# Side-chain changes in a nanobody modelled against AlgR

The target is the bacterial LytT-family response regulator AlgR, represented by this sequence: MDKVTQRQQIAAKTYRGVELIPTENIYYFLADQKYVSVRHKNGSVLIDETLKELEQEFGNRFIRIHRNALISLDYLDGLELVSAGQYQVRCREIDERLAVSRRHLPTLRNKIFHL

The starting nanobody has this sequence: QVQLQESGGGLVMTGGSLRLSCAVSGRTSSIYLMAWFRQAPGKEREFVSGMNWGGVLTYSADSVKDRFTISRDKTKNTVYLQMNSLKPEDTAVYYCAAREPPGGSIGTSADEYDYWGQGTQVTVSS

Modelled complex:
């Protein structure tokens, strides 16, 4: 039985060709309408894959924080209370913040305390 | 075709709070990004805070990130800017802006936004 291995790079189609993004450089995946955005050390690119597929492949390195977002455990820097009952995550090296849904908060909190 | 209308501006004392609203109408399915910009007299329009339409991703300028919060009501087509601890330096006309696809990171240049409201004046006095 063939062992399924994780990709070390993700290929993203751009208007000038294909960009290869080392998976170790990825901060988060964000689904927005029909695209998944890959935020990485050199910017952002769009890919034609689903968060479900990415979660299945990379579930040991990325955690679901929102139905629309997976964040890298390697770059997860903190969990912040923004207002009553509303949390967001902080990611190393970048300034944007990502919301944590109420459904995913318990699993995320448990993961953070066992890293 | 998207129409944006700001409201909630006014006169407020230093240290006070205001909540700006941006009513979004028209073809809202074409919106990927929303942002607030501001323009003080004699200055260029500058980025304040932005979010993706889905509401997960936010980004705010360093000068406001501890004081201003962008949000959106998922049941209404309304984007908010909660402004706390206001300073005289925050005095400006505030504009709501929207960008069509394709998506990406939140842009901080006014040139990246396709639709604009007419603006609402915020005046912070000492």
């Amino acid at each position: 039985m063939d062992k399924v291995t994780q990709r070390q790079q993700i290929a993203a189609k751009t208007y000038r060709g294909v960009e290869l993004i080392p998976t170790e450089n990825i901060y988060y995946f964000l689904a927005d309408q029909k695209y998944v955005s890959v935020r990485h050390k050199n910017g952002s690119v769009l890919i034609d894959e689903t968060l479900k597929e990415l979660e299945q492949e990379f579930g040991n390195r990325f955690i679901r924080i929102h139905r629309n977002a997976l964040i890298s455990l390697d770059y997860l820097d903190g969990l912040e209370l923004v207002s009553a009952g509303q949390y967001q995550v902080r990611c190393r090296e970048i300034d944007e913040r990502l919301a944590v849904s109420r459904r995913h908060l318990p699993t995320l909190r448990n993961k953070i305390f066992h890293l | 075709q998207v129409q944006l209308q700001e409201s909630g501006g006014g006169l407020v004392m230093t240290g006070g709070s205001l909540r700006l609203s941006c009513a979004v109408s028209g073809r809202t399915s074409s919106i990927y990004l929303m942002a607030w910009f501001r323009q003080a007299p004699g200055k260029e329009r500058e980025f304040v805070s932005g979010m993706n339409w889905g509401g997960v991703l936010t980004y705010s300028a360093d000068s406001v990130k501890d004081r201003f919060t962008i949000s959106r009501d998922k049941t209404k087509n309304t984007v908010y800017l909660q402004m706390n601890s206001l300073k005289p330096e925050d005095t400006a006309v505030y504009y709501c802006a929207a960008r069509e696809p394709p998506g990406g990171s939140i842009g901080t240049s006014a040139d990246e936004y396709d639709y604009w409201g007419q603006g609402t004046q915020v005046t912070v006095s000492s």

Residues are numbered sequentially along each chain, not by an antibody scheme. The structures are computed rather than measured, and each effect on binding is a prediction from the modelled interface.

The site lies mostly on the target's strands, where Y28, L30, H66 and L98 offer a largely nonpolar surface, with polar residues such as D32, D95 and E96 nearby. The starting nanobody meets it through CDR2, whose V56 and T58 form backbone hydrogen bonds with target A99 and R97. Each design is made from, and compared with, the best one so far, called the reference.

## L57P

Proline at binder position 57 brings a large predicted loss. The leucine rests against target Y28, L30, E96 and L98, whereas the variant cannot be placed reliably. Proline probably gives up that packing and distorts the backbone between two hydrogen-bonded neighbours.

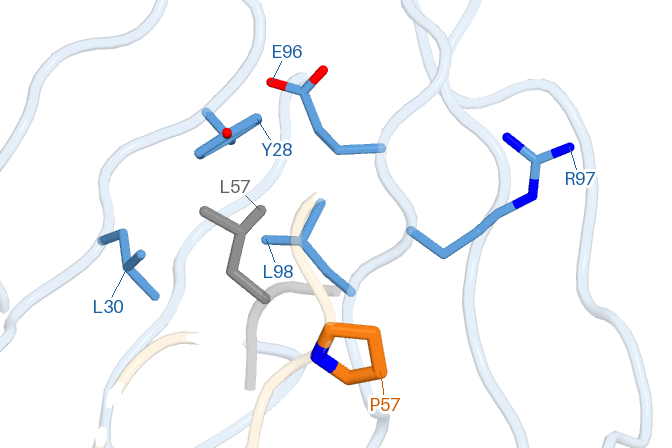
L57P laid onto the reference pose near target Y28, L30, E96 and L98, with the old side chain gray, the new one orange and target residues blue. Each close-up shows one of several predicted models, with close polar atoms joined by dashes; the text counts only contacts that most of the models share.

## S29I and L57P

Pairing S29I with L57P also comes out far behind in the prediction. Binder S29, in CDR1, only grazes target Q33 in the reference, and the variant has no dependable pose. Since L57P alone suffices for such a loss, the effect of isoleucine is unknown.

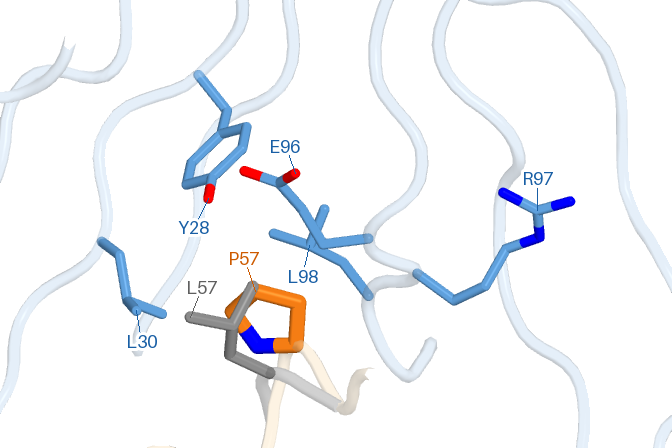
L57P from the double change, laid onto the reference pose beside target Y28, L30, E96 and L98.

## N52D

N52D is predicted to be harmful. The binder's asparagine hydrogen-bonds to target D32, and with aspartate the placement becomes uncertain. A plausible reason is that a hydrogen-bond donor gives way to a negative charge facing another.

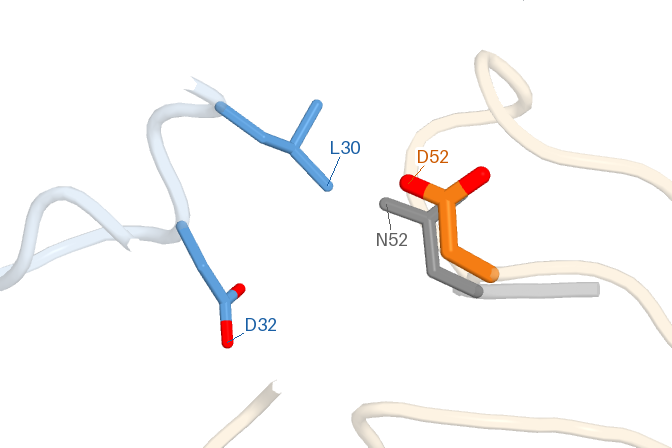
N52D beside target L30 and D32.

## Y32R and S105Q

Together, Y32R and S105Q give a predicted gain. Binder Y32 only brushes target D32 and Q33, while arginine lies against Q33 and hydrogen-bonds to it. In CDR3, S105 scarcely reaches target S44, while glutamine meets target R39. Longer polar side chains seem to suit these exposed residues, though neither change can be credited alone. The gain comes despite binder K74 approaching the like-charged target R67. This design becomes the reference.

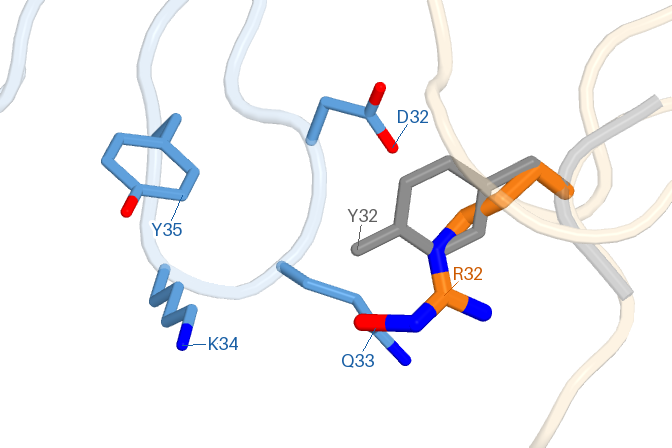
Y32R with target D32, Q33, K34 and Y35.

## L57Y

With L57Y, the modelled interaction gets much weaker. Leucine sits against target L30, E96 and L98 in the current reference, and tyrosine yields no trustworthy arrangement. Its ring may be too large for the space.

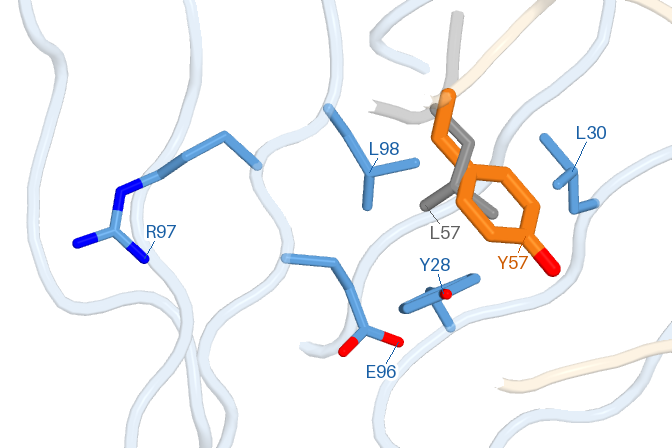
L57Y among target Y28, L30, E96 and L98.

## S29N and L57Y

The combination of S29N and L57Y is predicted to be strongly deleterious. The reference has a backbone hydrogen bond between binder S29 and target Q33, as well as the leucine packing, but the variant's contacts cannot be assigned. L57Y could explain the whole loss, and asparagine does not rescue it.

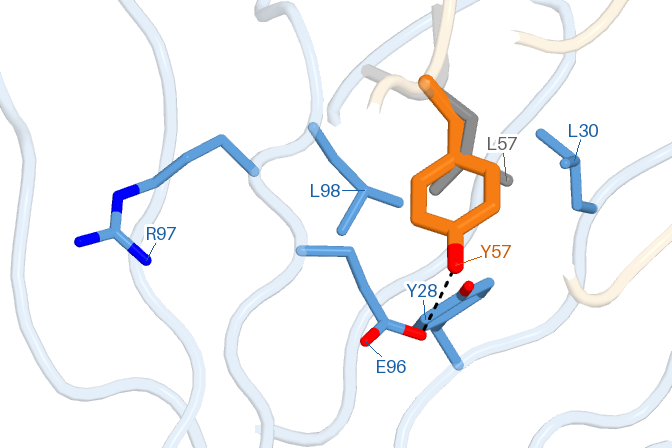
L57Y from the double change, with target Y28, L30, E96 and L98.

## T58S

T58S is predicted to be neutral. Serine keeps the backbone hydrogen bond with target R97 and adds a hydrogen bond to target Q88, without evident benefit. The main chain appears to matter more here than threonine's methyl group. The reference retains T58.

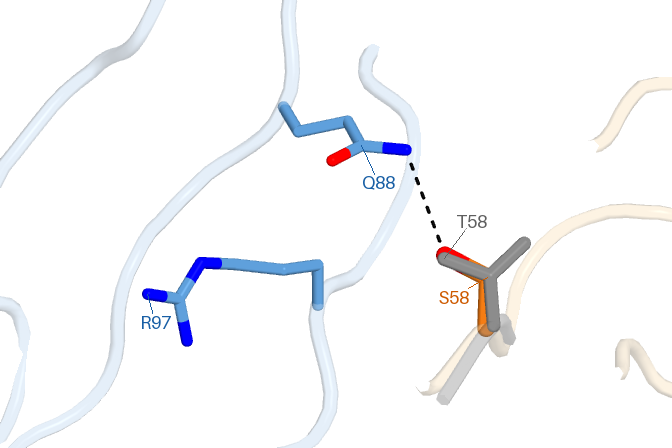
T58S next to target Q88 and R97.

## Q105D

The Q105D design comes out behind in the prediction. Glutamine's contact with target R39 is exchanged for a hydrogen bond to target S44, and binder K74 is no longer near target R67. Although aspartate might be expected to pair with R39, no salt bridge appears, perhaps because it is too short. Q105 stays.

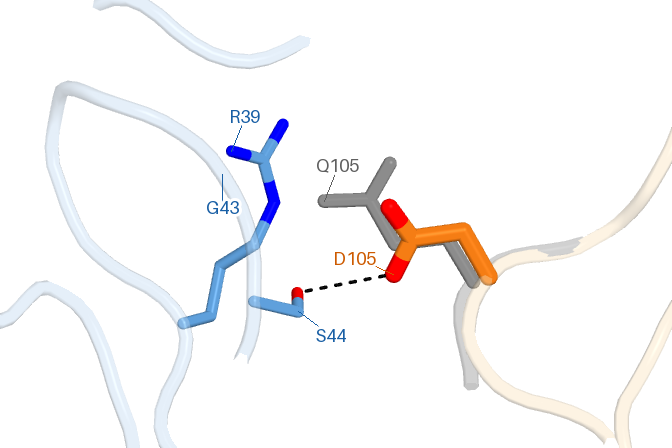
Q105D with target R39, G43 and S44.

## V56Q

A large predicted loss follows V56Q. Valine nestles against target L30, H66 and L98 while its backbone pairs with A99, and the glutamine variant finds no reliable pose. A longer, polar side chain probably fits this nonpolar patch poorly.

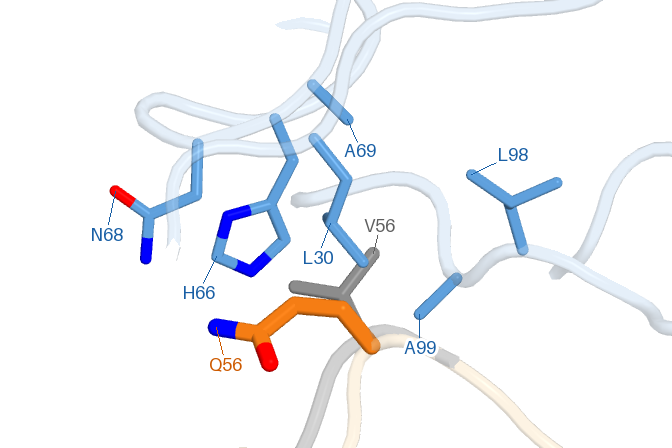
V56Q among target L30, H66, L98 and A99.

## Y59F

Y59F is predicted to be harmless, with no gain either. Both rings lie against target D95 and E96, suggesting that the hydroxyl contributes little. The reference keeps tyrosine.

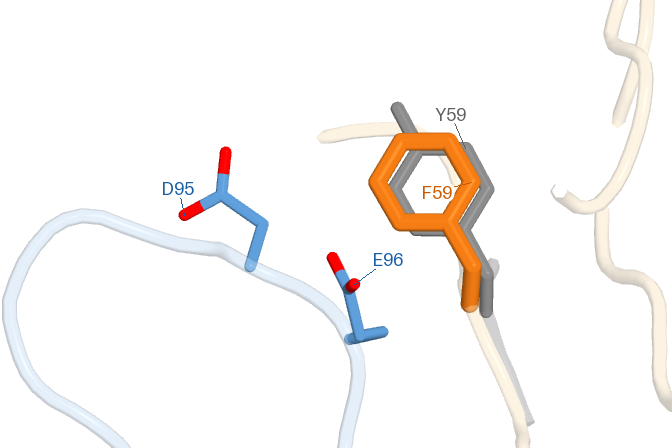
Y59F beside target D95 and E96.

## G107K

G107K comes out ahead in the prediction. Neither glycine nor lysine at this CDR3 position touches the target consistently. Elsewhere, binder Q105 gains contact with target G43, and binder K74 is no longer close to target R67. The benefit may be indirect, through loop shape or overall charge. K107 is carried forward.

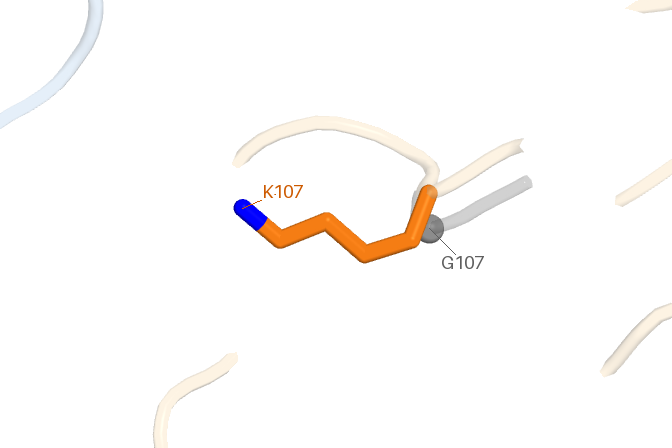
G107K, with no target residue close enough to be drawn.

## P101R

The modelled interaction gets stronger with P101R. This CDR3 position has no stable target contact before or after, although binder S29 regains its backbone hydrogen bond to target Q33. Removing proline may let the loops settle differently, but the contacts do not establish a cause. R101 joins the reference.

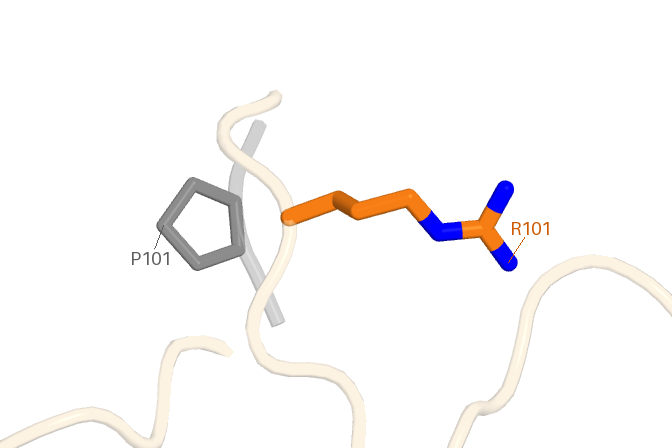
P101R, with no target residue near enough to appear.

## N52S

N52S produces a large predicted loss. In this reference the binder's asparagine only skims target L30, yet the serine variant cannot be positioned with confidence. So slight a contact does not explain the result. Together with N52D, it suggests that asparagine may support the shape of CDR2.

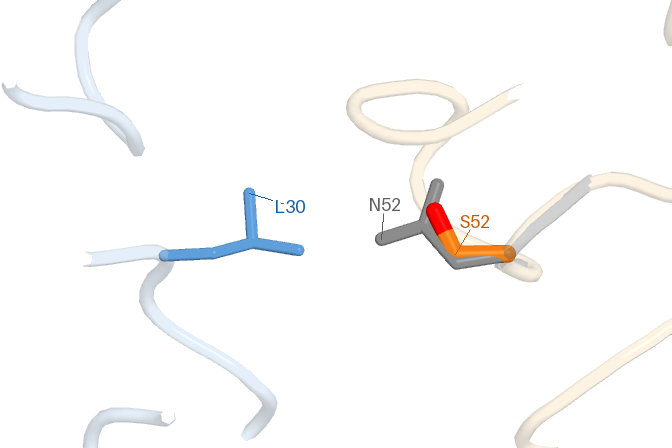
N52S laid onto the reference pose near target L30.

## L57F

Phenylalanine at binder position 57 is predicted to be very harmful. Leucine's fit against target Y28, L30, E96 and L98 gives way to an uncertain pose. Tyrosine's hydroxyl is therefore unlikely to be the sole problem in L57Y, and the three replacements together point to a need for leucine's size and shape.

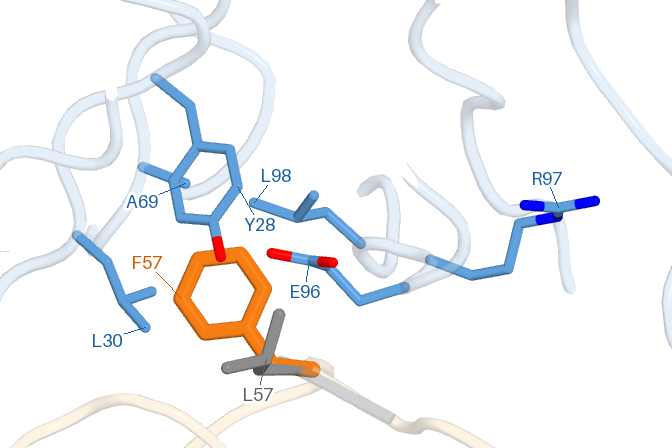
L57F laid onto the reference pose among target Y28, L30, E96 and L98.

## R32Y and G104W

The design carrying R32Y and G104W falls far behind in the prediction. Binder R32 by now forms a salt bridge with target D32 and leans on Q33, whereas tyrosine hardly touches either. The hydrogen bond from binder S29 also disappears. Tryptophan lies against target D32, Y35, S37 and L46, where glycine only grazes Y28, S37 and S44. The lost charge pair, the added bulk or both may be responsible.

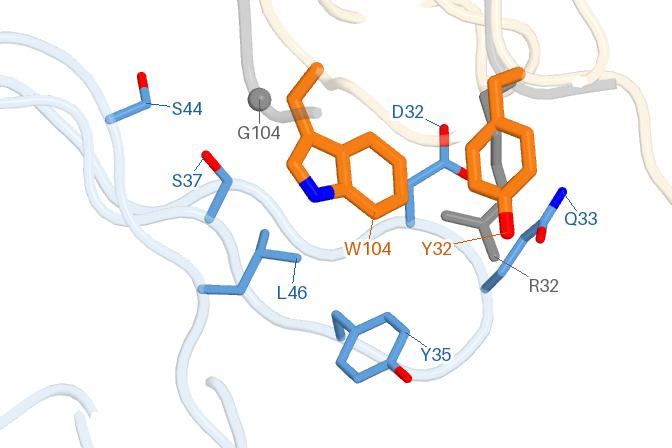
G104W and R32Y with target D32, Q33, Y35, S37, S44 and L46.

## R32S and V56Y

When R32S accompanies V56Y, the modelled interaction gets far weaker. The changes remove the arginine that pairs with target D32 and the valine that fits against target L30, H66 and L98, leaving no credible pose. Serine cannot form the salt bridge and tyrosine may crowd the patch, but their effects cannot be separated.

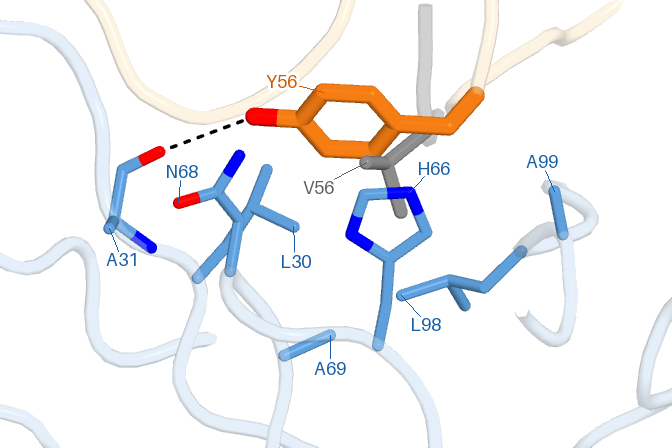
V56Y from the double change, with target L30, H66, L98 and A99.

## The design with Y32R, P101R, S105Q and G107K

The best design overall carries these four changes and has this sequence: QVQLQESGGGLVMTGGSLRLSCAVSGRTSSIRLMAWFRQAPGKEREFVSGMNWGGVLTYSADSVKDRFTISRDKTKNTVYLQMNSLKPEDTAVYYCAARERPGGQIKTSADEYDYWGQGTQVTVSS

It comes out far ahead of the starting nanobody in the prediction, and its interface is modelled with moderate confidence.

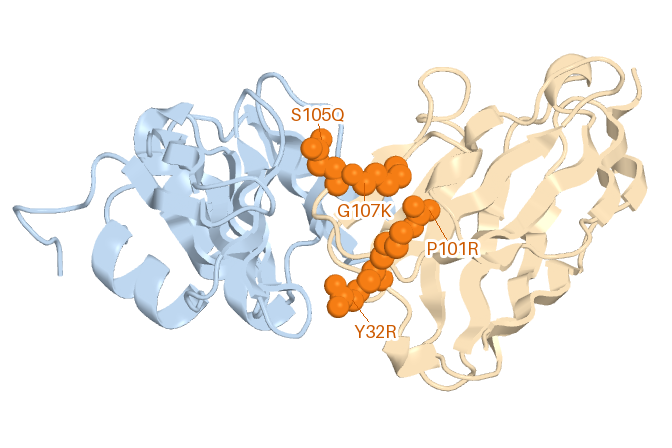
The final complex, with the target pale blue, the binder pale orange and the side chains changed by Y32R, P101R, S105Q and G107K as orange spheres.

The predictions favor a binder centred on CDR2, with compact aliphatic side chains at V56 and L57 against target L30 and L98, and backbone hydrogen bonds from positions 56 and 58 to target A99 and R97. Binder position 58 accepts threonine or serine and 59 accepts tyrosine or phenylalanine, while 52 fares best as asparagine.

Around this core, they favor long polar side chains, introduced here as a pair: arginine at binder position 32 facing target D32 and Q33, and glutamine at 105 facing target R39, G43 and S44. Binder S29 adds a backbone hydrogen bond to target Q33. Basic residues at 101 and 107 are predicted to help without steady contact.

The predictions disfavor proline or aromatic rings at binder position 57, glutamine at 56, aspartate or serine at 52, and aspartate at 105. They also disfavor giving up R32 while adding a bulky ring at 56 or 104.